The starting design was a 94-residue helical minibinder directed at PerR, a bacterial transcriptional regulator.

Target sequence: MTKKPDVDEVELARQILRAVGLRSTPARIAVLSALRKATKPQTHAELSDLLVPQGFDKATVFRNLTDLTDAELVSRTELGDHVWRFEIRDPEHDRSSHPHFVCVECGIVSCLEGISVPDEKVRKSHNISRVTEILVKGHCTVCEPSAGR

Starting binder sequence: SEEYERFKKEFLALRRKYDELADAKRRGEEIDEAALREAAEKMVELVMKAGMSEADKAFVEALENEGFKEDLKVEGWYSVAQDAFLKIMERAQQ

Predicted starting complex, target first:
Amino acid sequence: MTKKPDVDEVELARQILRAVGLRSTPARIAVLSALRKATKPQTHAELSDLLVPQGFDKATVFRNLTDLTDAELVSRTELGDHVWRFEIRDPEHDRSSHPHFVCVECGIVSCLEGISVPDEKVRKSHNISRVTEILVKGHCTVCEPSAGR
Amino acid sequence: SEEYERFKKEFLALRRKYDELADAKRRGEEIDEAALREAAEKMVELVMKAGMSEADKAFVEALENEGFKEDLKVEGWYSVAQDAFLKIMERAQQ
């Protein structure tokens, strides 16, 4: 039911918020639940497009994103495209499992399928203990068409 | 068009100035806070002229009027300006 979270999801959100000392306001539950359902990091604009029709304004969404980030329930990242993105913080989640391409001109971001964290042999040969993030920066085909090199 | 290229050039110049100041601040360097604020404000002004939605305009006003800390207000202006810029650029490329 996209109009309201199921009972288990709302109760889980309350438990998460209680654990970090945050009040369980309707707006905060809505922001947290939207991030928990998301399949990729979300911008403030993307979350607002979802939540403003539900009666929340963009400032309320922004304030709660900040509060959740300060409480370390949400990670805020910038992927080289000059836009903040928010996702549920999972201390056991390896963010390097989600490589991204960023266009240095227009800022378009996409997930790179088929690229993975370097294996242990490669990491050891370069003195890397743990990979936290993989970013590929370049020019997209819109900004730099392949017009024969 | 010439108006489109002028807008893009002006916006990117302001964003570069903002980014340089913000990066210096993150490194712990003392920066001109008024210049950082001014860059973000001018970025918002540019996108308002080019076509910012009413919801985004209301957000800009709320950042000013609803008790946000100065750093967060300036970051919010930067963020909404960048979002609007990307929408304008996407529209112009179609």
């Amino acid at each position: 039911m996209t109009k309201k979270p199921d009972v288990d999801e709302v109760e889980l959100a309350r438990q998460i918020l209680r654990a970090v000392g945050l009040r369980s306001t309707p707006a905060r539950i809505a922001v947290l639940s939207a991030l928990r359902k998301a399949t990729k990091p979300q911008t403030h604009a993307e979350l607002s497009d979802l939540l403003v029709p539900q009666g929340f304004d963009k400032a309320t969404v922004f304030r709660n994103l900040t509060d959740l980030t300060d409480a370390e329930l949400v990670s805020r990242t910038e992927l080289g495209d000059h836009v903040w993105r928010f996702e549920i913080r999972d201390p056991e989640h390896d963010r390097s499992s989600h490589p991204h391409f960023v266009c240095v001109e227009c800022g378009i971001v996409s997930c790179l399928e088929g690229i993975s964290v370097p294996d242990e042999k490669v990491r050891k040969s370069h003195n890397i203990s743990r990979v936290t993030e993989i970013l590929v920066k370049g020019h997209c085909t819109v900004c730099e068409p392949s017009a024969g090199r | 068009s010439e108006e489109y290229e002028r807008f893009k050039k002006e916006f990117l110049a302001l964003r570069r100035k903002y980014d340089e100041l913000a990066d210096a601040k993150r490194r712990g360097e003392e920066i001109d806070e008024a210049a950082l604020r001014e860059a973000a404000e001018k970025m918002v002004e540019l996108v308002m002229k080019a076509g910012m939605s009413e919801a985004d305009k209301a957000f800009v006003e709320a950042l000013e009027n609803e008790g946000f800390k100065e750093d967060l207000k300036v970051e919010g202006w930067y963020s909404v300006a960048q979002d609007a810029f990307l929408k304008i650029m996407e529209r112009a490329q179609q």

The binder lay against PerR through helices 1, 3 and 4 and the loop after helix 3. Its F59, L63, F68 and L72 gathered around target F62, and F59 also reached target H44, K58 and A59. Binder D56 and E75 formed salt bridges with target K58 and R76, respectively, while binder R15, D19 and Q82 met the target loop carrying H82.

All structures, and all gains, losses and neutral effects described here, were computed rather than measured. Each variant carried a mutation in the binder and was compared with the reference, the best design up to that point.

## Variant 1: L63F

L63F ranked far below the starting design. The leucine, in helix 3, had packed against target F62, but with phenylalanine there was no reliable model of the complex. Although neighbouring aromatic rings often pack well, this site may have lacked room for another.

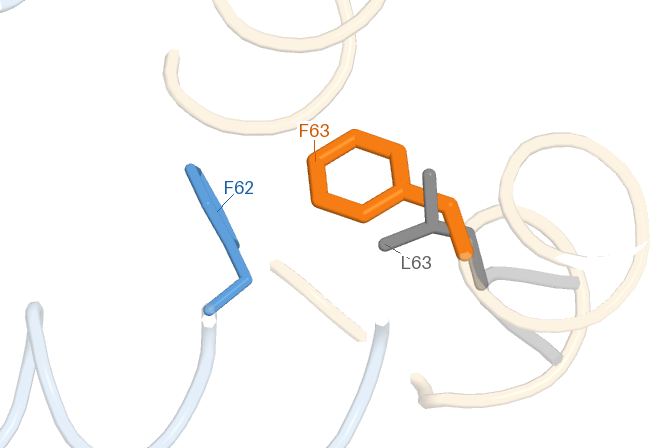
L63F beside target F62, with the old side chain in gray, the new one in orange and target residues in blue. Throughout, dashed lines are the polar contacts of just the one model drawn; the discussion ignores those that don't recur across predictions.

## Variant 2: L86R

With L86R, predicted binding was essentially unchanged. This helix 4 leucine had only grazed target V83, and arginine found no lasting partner, so the position seemed to contribute little. The hydrogen bond from binder D19 to target H82 also disappeared, without evident cost. The starting design remained the reference.

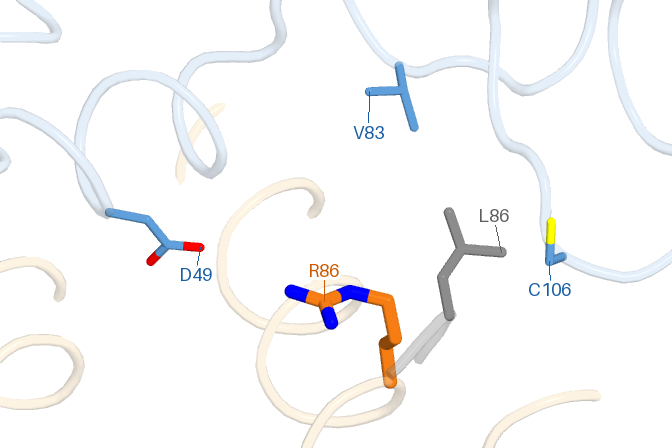
L86R with target D49, V83 and C106.

## Variant 3: F59T

The modelled interface deteriorated sharply with F59T. In helix 3, the phenylalanine ring had lain against target H44, K58, A59 and F62. The variant could not be placed with confidence, plausibly because a short, polar threonine could not cover that surface.

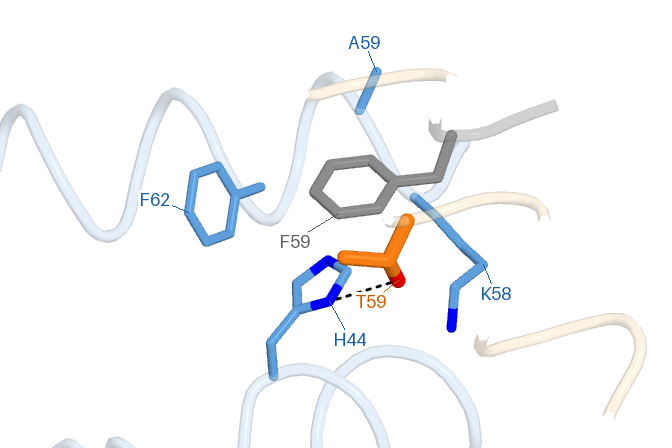
F59T with target H44, K58, A59 and F62.

## Variant 4: F59R

F59R was predicted to weaken binding greatly, and its position on the target was uncertain. Arginine is long but lacks the broad nonpolar face of phenylalanine. It would also have brought positive charge close to target K58, a possible further penalty.

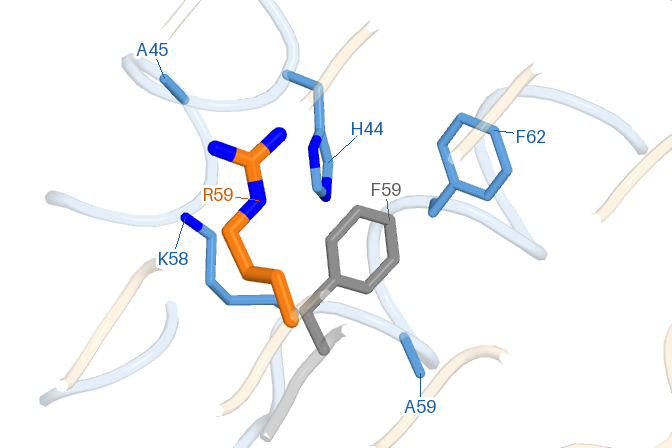
F59R, overlaid on the earlier design's pose, with target H44, A45, K58, A59 and F62.

## Variant 5: F59W

F59W ranked much lower than the reference. Tryptophan preserved aromatic character, yet no dependable binding arrangement emerged. Its larger double ring may not have fitted where phenylalanine had sat, between target H44 and F62 and their neighbours.

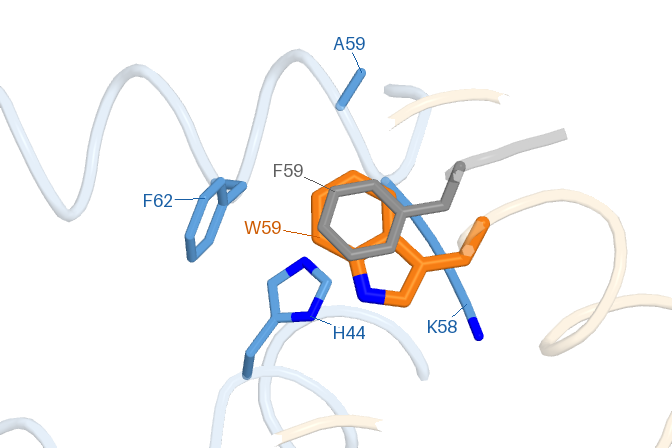
F59W with target H44, K58, A59 and F62.

## Variant 6: F59S

Predicted binding was far weaker with F59S, and the complex again lacked a trustworthy model. Serine would have left most of the ring's space empty. Since smaller, charged and larger replacements had all fared badly, the site appeared to select for both the shape and the nonpolar character of phenylalanine.

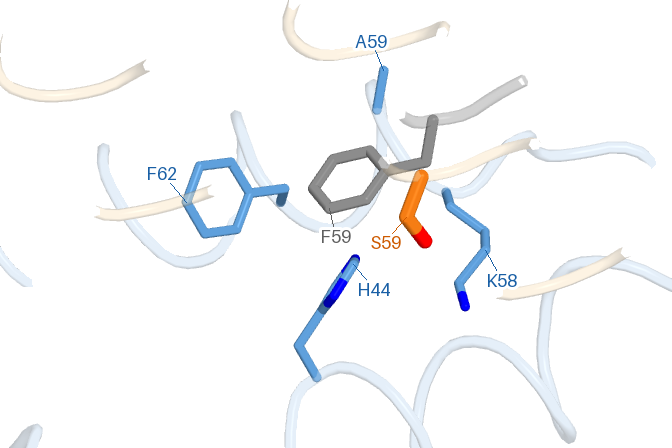
F59S, superimposed on the earlier design's pose, with target H44, K58, A59 and F62.

## Variant 7: E75Q

E75Q improved the modelled interface and became the reference. The helix 4 glutamate had formed a salt bridge with target R76. Glutamine instead hydrogen-bonded to the backbone of target H82 and packed against target W84. Its neutral amide can donate hydrogen bonds as well as accept them, which may have suited this loop.

The binder also shifted on the target. Binder L12 gained contact with target E105. Around target H82, binder A22 began to pack, D19 exchanged its hydrogen bond for packing, and R15 and Q82 lost their packing. The gain may therefore have reflected the whole rearrangement.

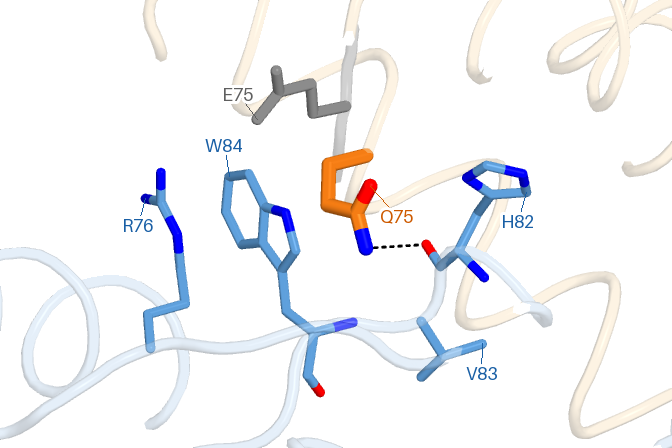
E75Q with target R76, H82, V83 and W84.

## Variant 8: R15H

R15H ranked about level with the E75Q reference and was not retained. In the shifted arrangement, this helix 1 arginine had hydrogen-bonded to the backbone of target C103, V104 and C106. The shorter histidine kept no consistent contact, and the structures did not explain why that loss cost so little.

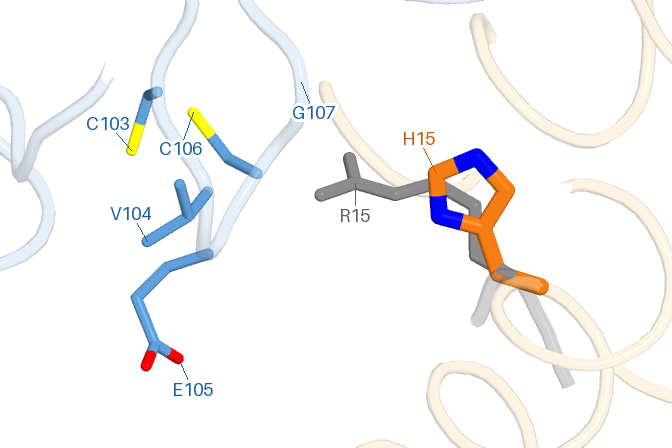
R15H with target C103, V104, E105, C106 and G107.

## Variant 9: L12R

L12R left predicted binding much as it was. In helix 1, arginine preserved the leucine's packing against target E105 and added a salt bridge to it. Charge pairs near solvent often yield little because both partners must shed water, which may have been the case here. The reference kept leucine.

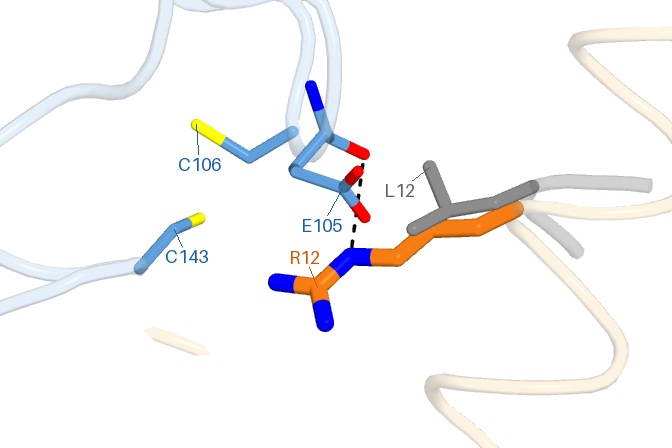
L12R with target E105, C106 and C143.

## Variant 10: L63Y

With L63Y, the design fell far down the ranking. Where leucine had rested against target F62, tyrosine gave no credible model of the bound state. The resemblance to L63F suggested that the bulky ring, more than the hydroxyl group, was the difficulty.

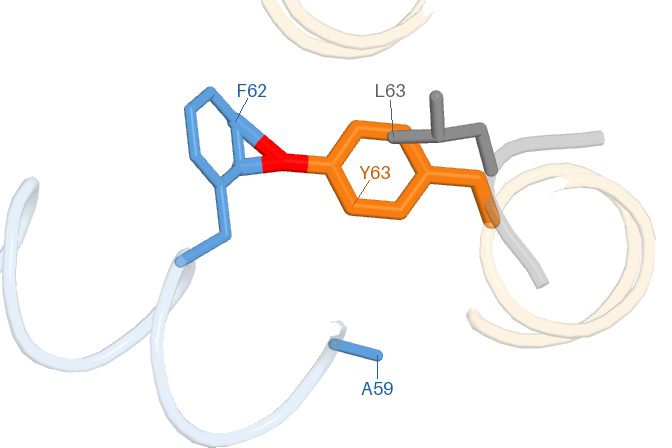
L63Y with target A59 and F62.

## Variant 11: L86K

The modelled interface neither improved nor deteriorated appreciably with L86K, which was set aside. By now the leucine packed against target C106 and I108, whereas lysine held no stable contact. Binder Q93 also lost its packing on target V142, while binder D23 gained packing on target H82. These changes may have offset each other, though the similar outcome of L86R suggested a tolerant position.

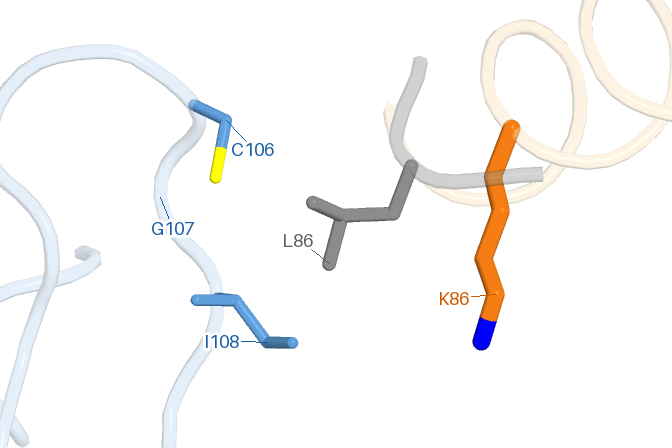
L86K with target C106, G107 and I108.

## Variant 12: G76F

G76F was predicted to weaken binding substantially. The helix 4 glycine had scarcely reached target F62, and phenylalanine now packed against target H44, F62 and W84. However, binder Q75 traded its hydrogen bond to the target H82 backbone for one to target W84. Binder L72 lost contact with target T66, as did binder Q93 with target V142. The added ring probably acted as a wedge, making local contacts while disturbing the wider fit.

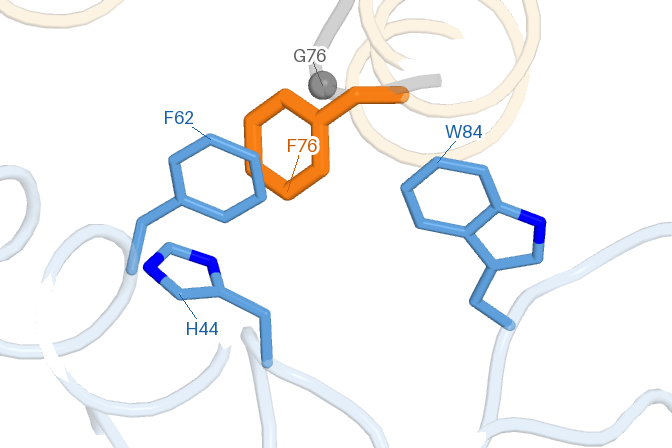
G76F with target H44, F62 and W84.

## Variant 13: D19V

Predicted binding was stronger with D19V, and the design carrying E75Q+D19V became the reference. Both aspartate and valine packed against target H82 from helix 1. Since the aspartate had already lost its hydrogen bond there, a nonpolar side chain may have covered the histidine ring without the cost of shielding a charge from water.

Farther away, binder M89 gained packing on target C106 and V142, and a salt bridge between binder R26 and target E133 was lost. The benefit was thus not necessarily local.

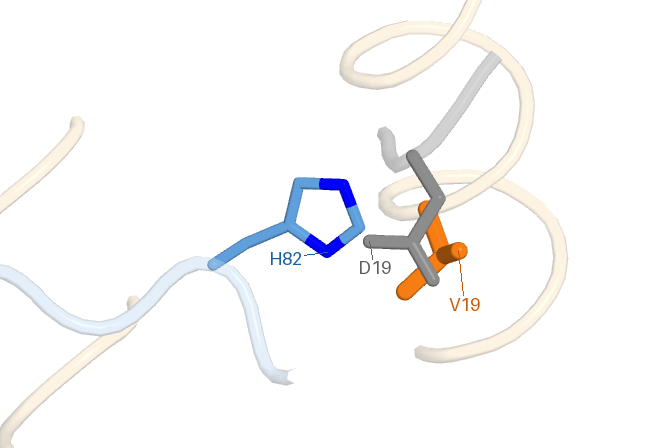
D19V beside target H82.

## Variant 14: Q75W

Q75W ranked alongside the new reference, so glutamine stayed. Tryptophan kept the hydrogen bond to the target H82 backbone and the packing on target W84, and also reached target F62 and V83. Binder R15 gained a hydrogen bond to the target D81 backbone, and binder L72 gained packing on target F62. Against this, binder A22 lost contact with target H82, and binder L86 with target C106.

Glutamine and tryptophan are both neutral hydrogen-bond donors, which may explain why they served equally well despite their different sizes.

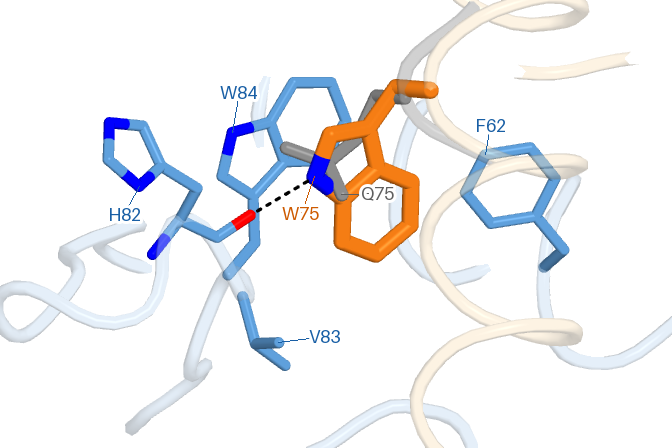
Q75W with target F62, H82, V83 and W84.

## Variant 15: L63F

Made this time in the E75Q+D19V background, L63F again ranked far lower. The leucine's packing on target F62 gave way to a complex that could not be modelled reliably. The gains elsewhere had apparently not made this site any more accommodating.

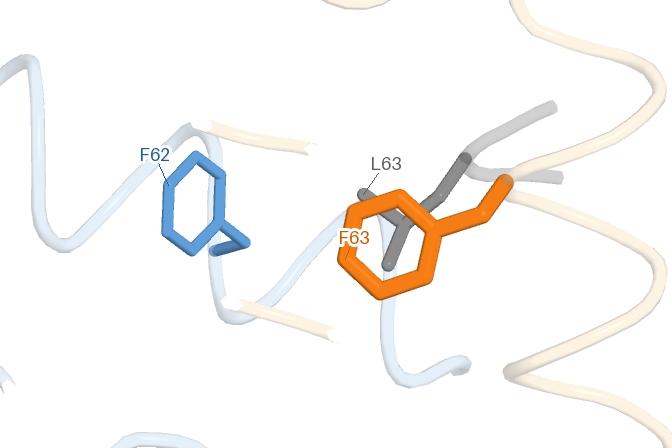
L63F in the E75Q+D19V background, beside target F62.

## Variant 16: S79A

S79A made little difference to predicted binding and was not carried forward. Serine and alanine each merely brushed target V83 from helix 4, suggesting that the hydroxyl group had no important role at the interface.

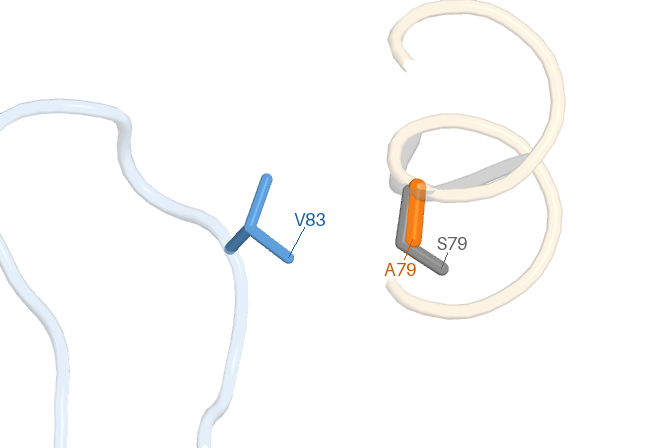
S79A beside target V83.

## Variant 17: E66G

The ranking held roughly steady with E66G, leaving the reference in place. In the loop after helix 3, glutamate had engaged target R63 through both a salt bridge and a hydrogen bond from the binder backbone. Glycine kept only the backbone bond, so the charge pair appeared dispensable.

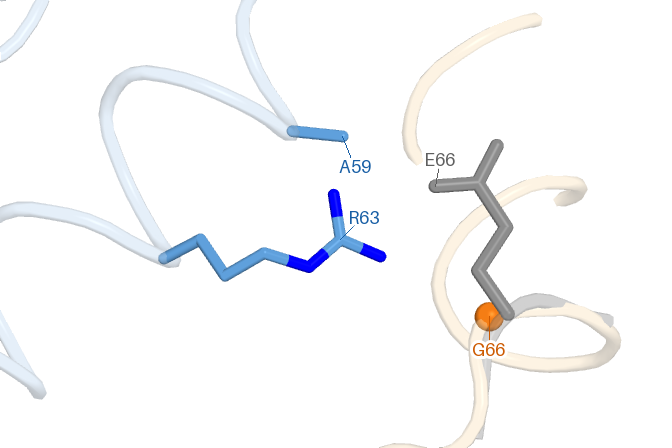
E66G with target A59 and R63.

## Variant 18: L63I

L63I was predicted neither to strengthen nor to weaken binding noticeably, and leucine was kept. Isoleucine, of the same size but branched closer to the backbone, made only marginal contact with target F62. Its tolerance suggested that the aromatic replacements had suffered from excess bulk or unsuitable shape, more than from losing the leucine's packing.

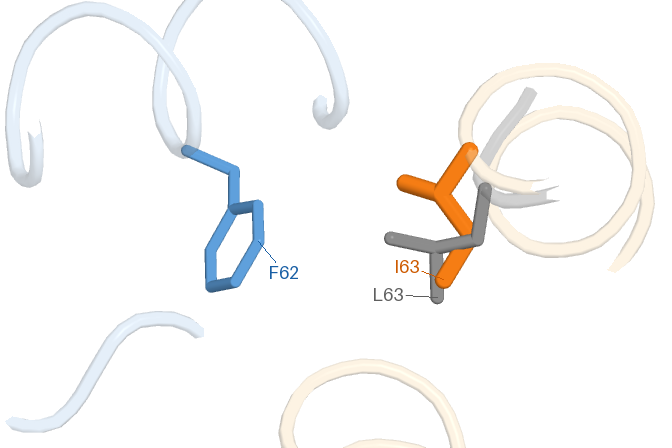
L63I beside target F62.

## The resulting design

The best design overall carried E75Q+D19V. It ranked far above the starting design, and its interface was predicted with confidence.

Final binder sequence: SEEYERFKKEFLALRRKYVELADAKRRGEEIDEAALREAAEKMVELVMKAGMSEADKAFVEALENEGFKEDLKVQGWYSVAQDAFLKIMERAQQ

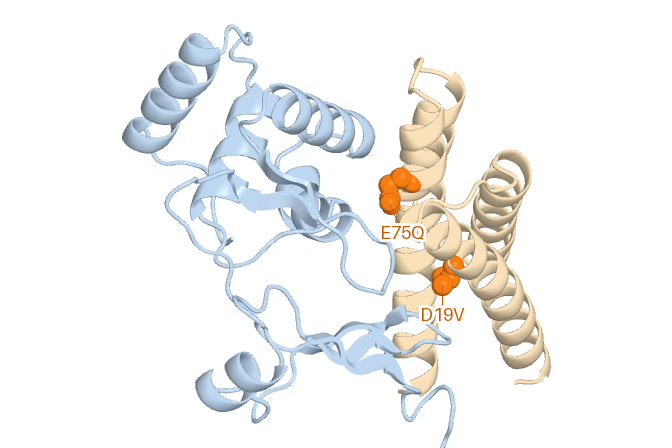
The whole final complex, with the target in pale blue, the binder in pale orange and the side chains that differ from the start as orange spheres.

## What the predictions favored against PerR

The most demanding site was the helical surface around target F62. The predictions favored phenylalanine at binder position 59 and a medium-sized aliphatic residue, leucine or isoleucine, at 63. Binder F68 and L72 packed nearby but were not varied. Glycine was much preferred to phenylalanine at binder position 76, probably because it let the surfaces lie close together.

The gains came at the target loop containing H82 and W84. There the predictions favored a neutral hydrogen-bond donor at binder position 75, with tryptophan matching glutamine, and nonpolar valine over aspartate at 19.

Binder helices 1 and 4 also reached the region around target E105, C106 and V142, but the replacements tried at binder positions 12, 15 and 86 had little effect. The same held at 66 and 79 elsewhere in the interface, and neither adding a salt bridge at 12 nor removing one at 66 mattered much.

The changes to avoid, on these predictions, were replacing binder F59, placing aromatic rings at 63 or 76, and returning to acidic residues at 19 or 75. Fit around target F62 and uncharged contacts with the H82 loop appeared to count for more than additional contacts alone.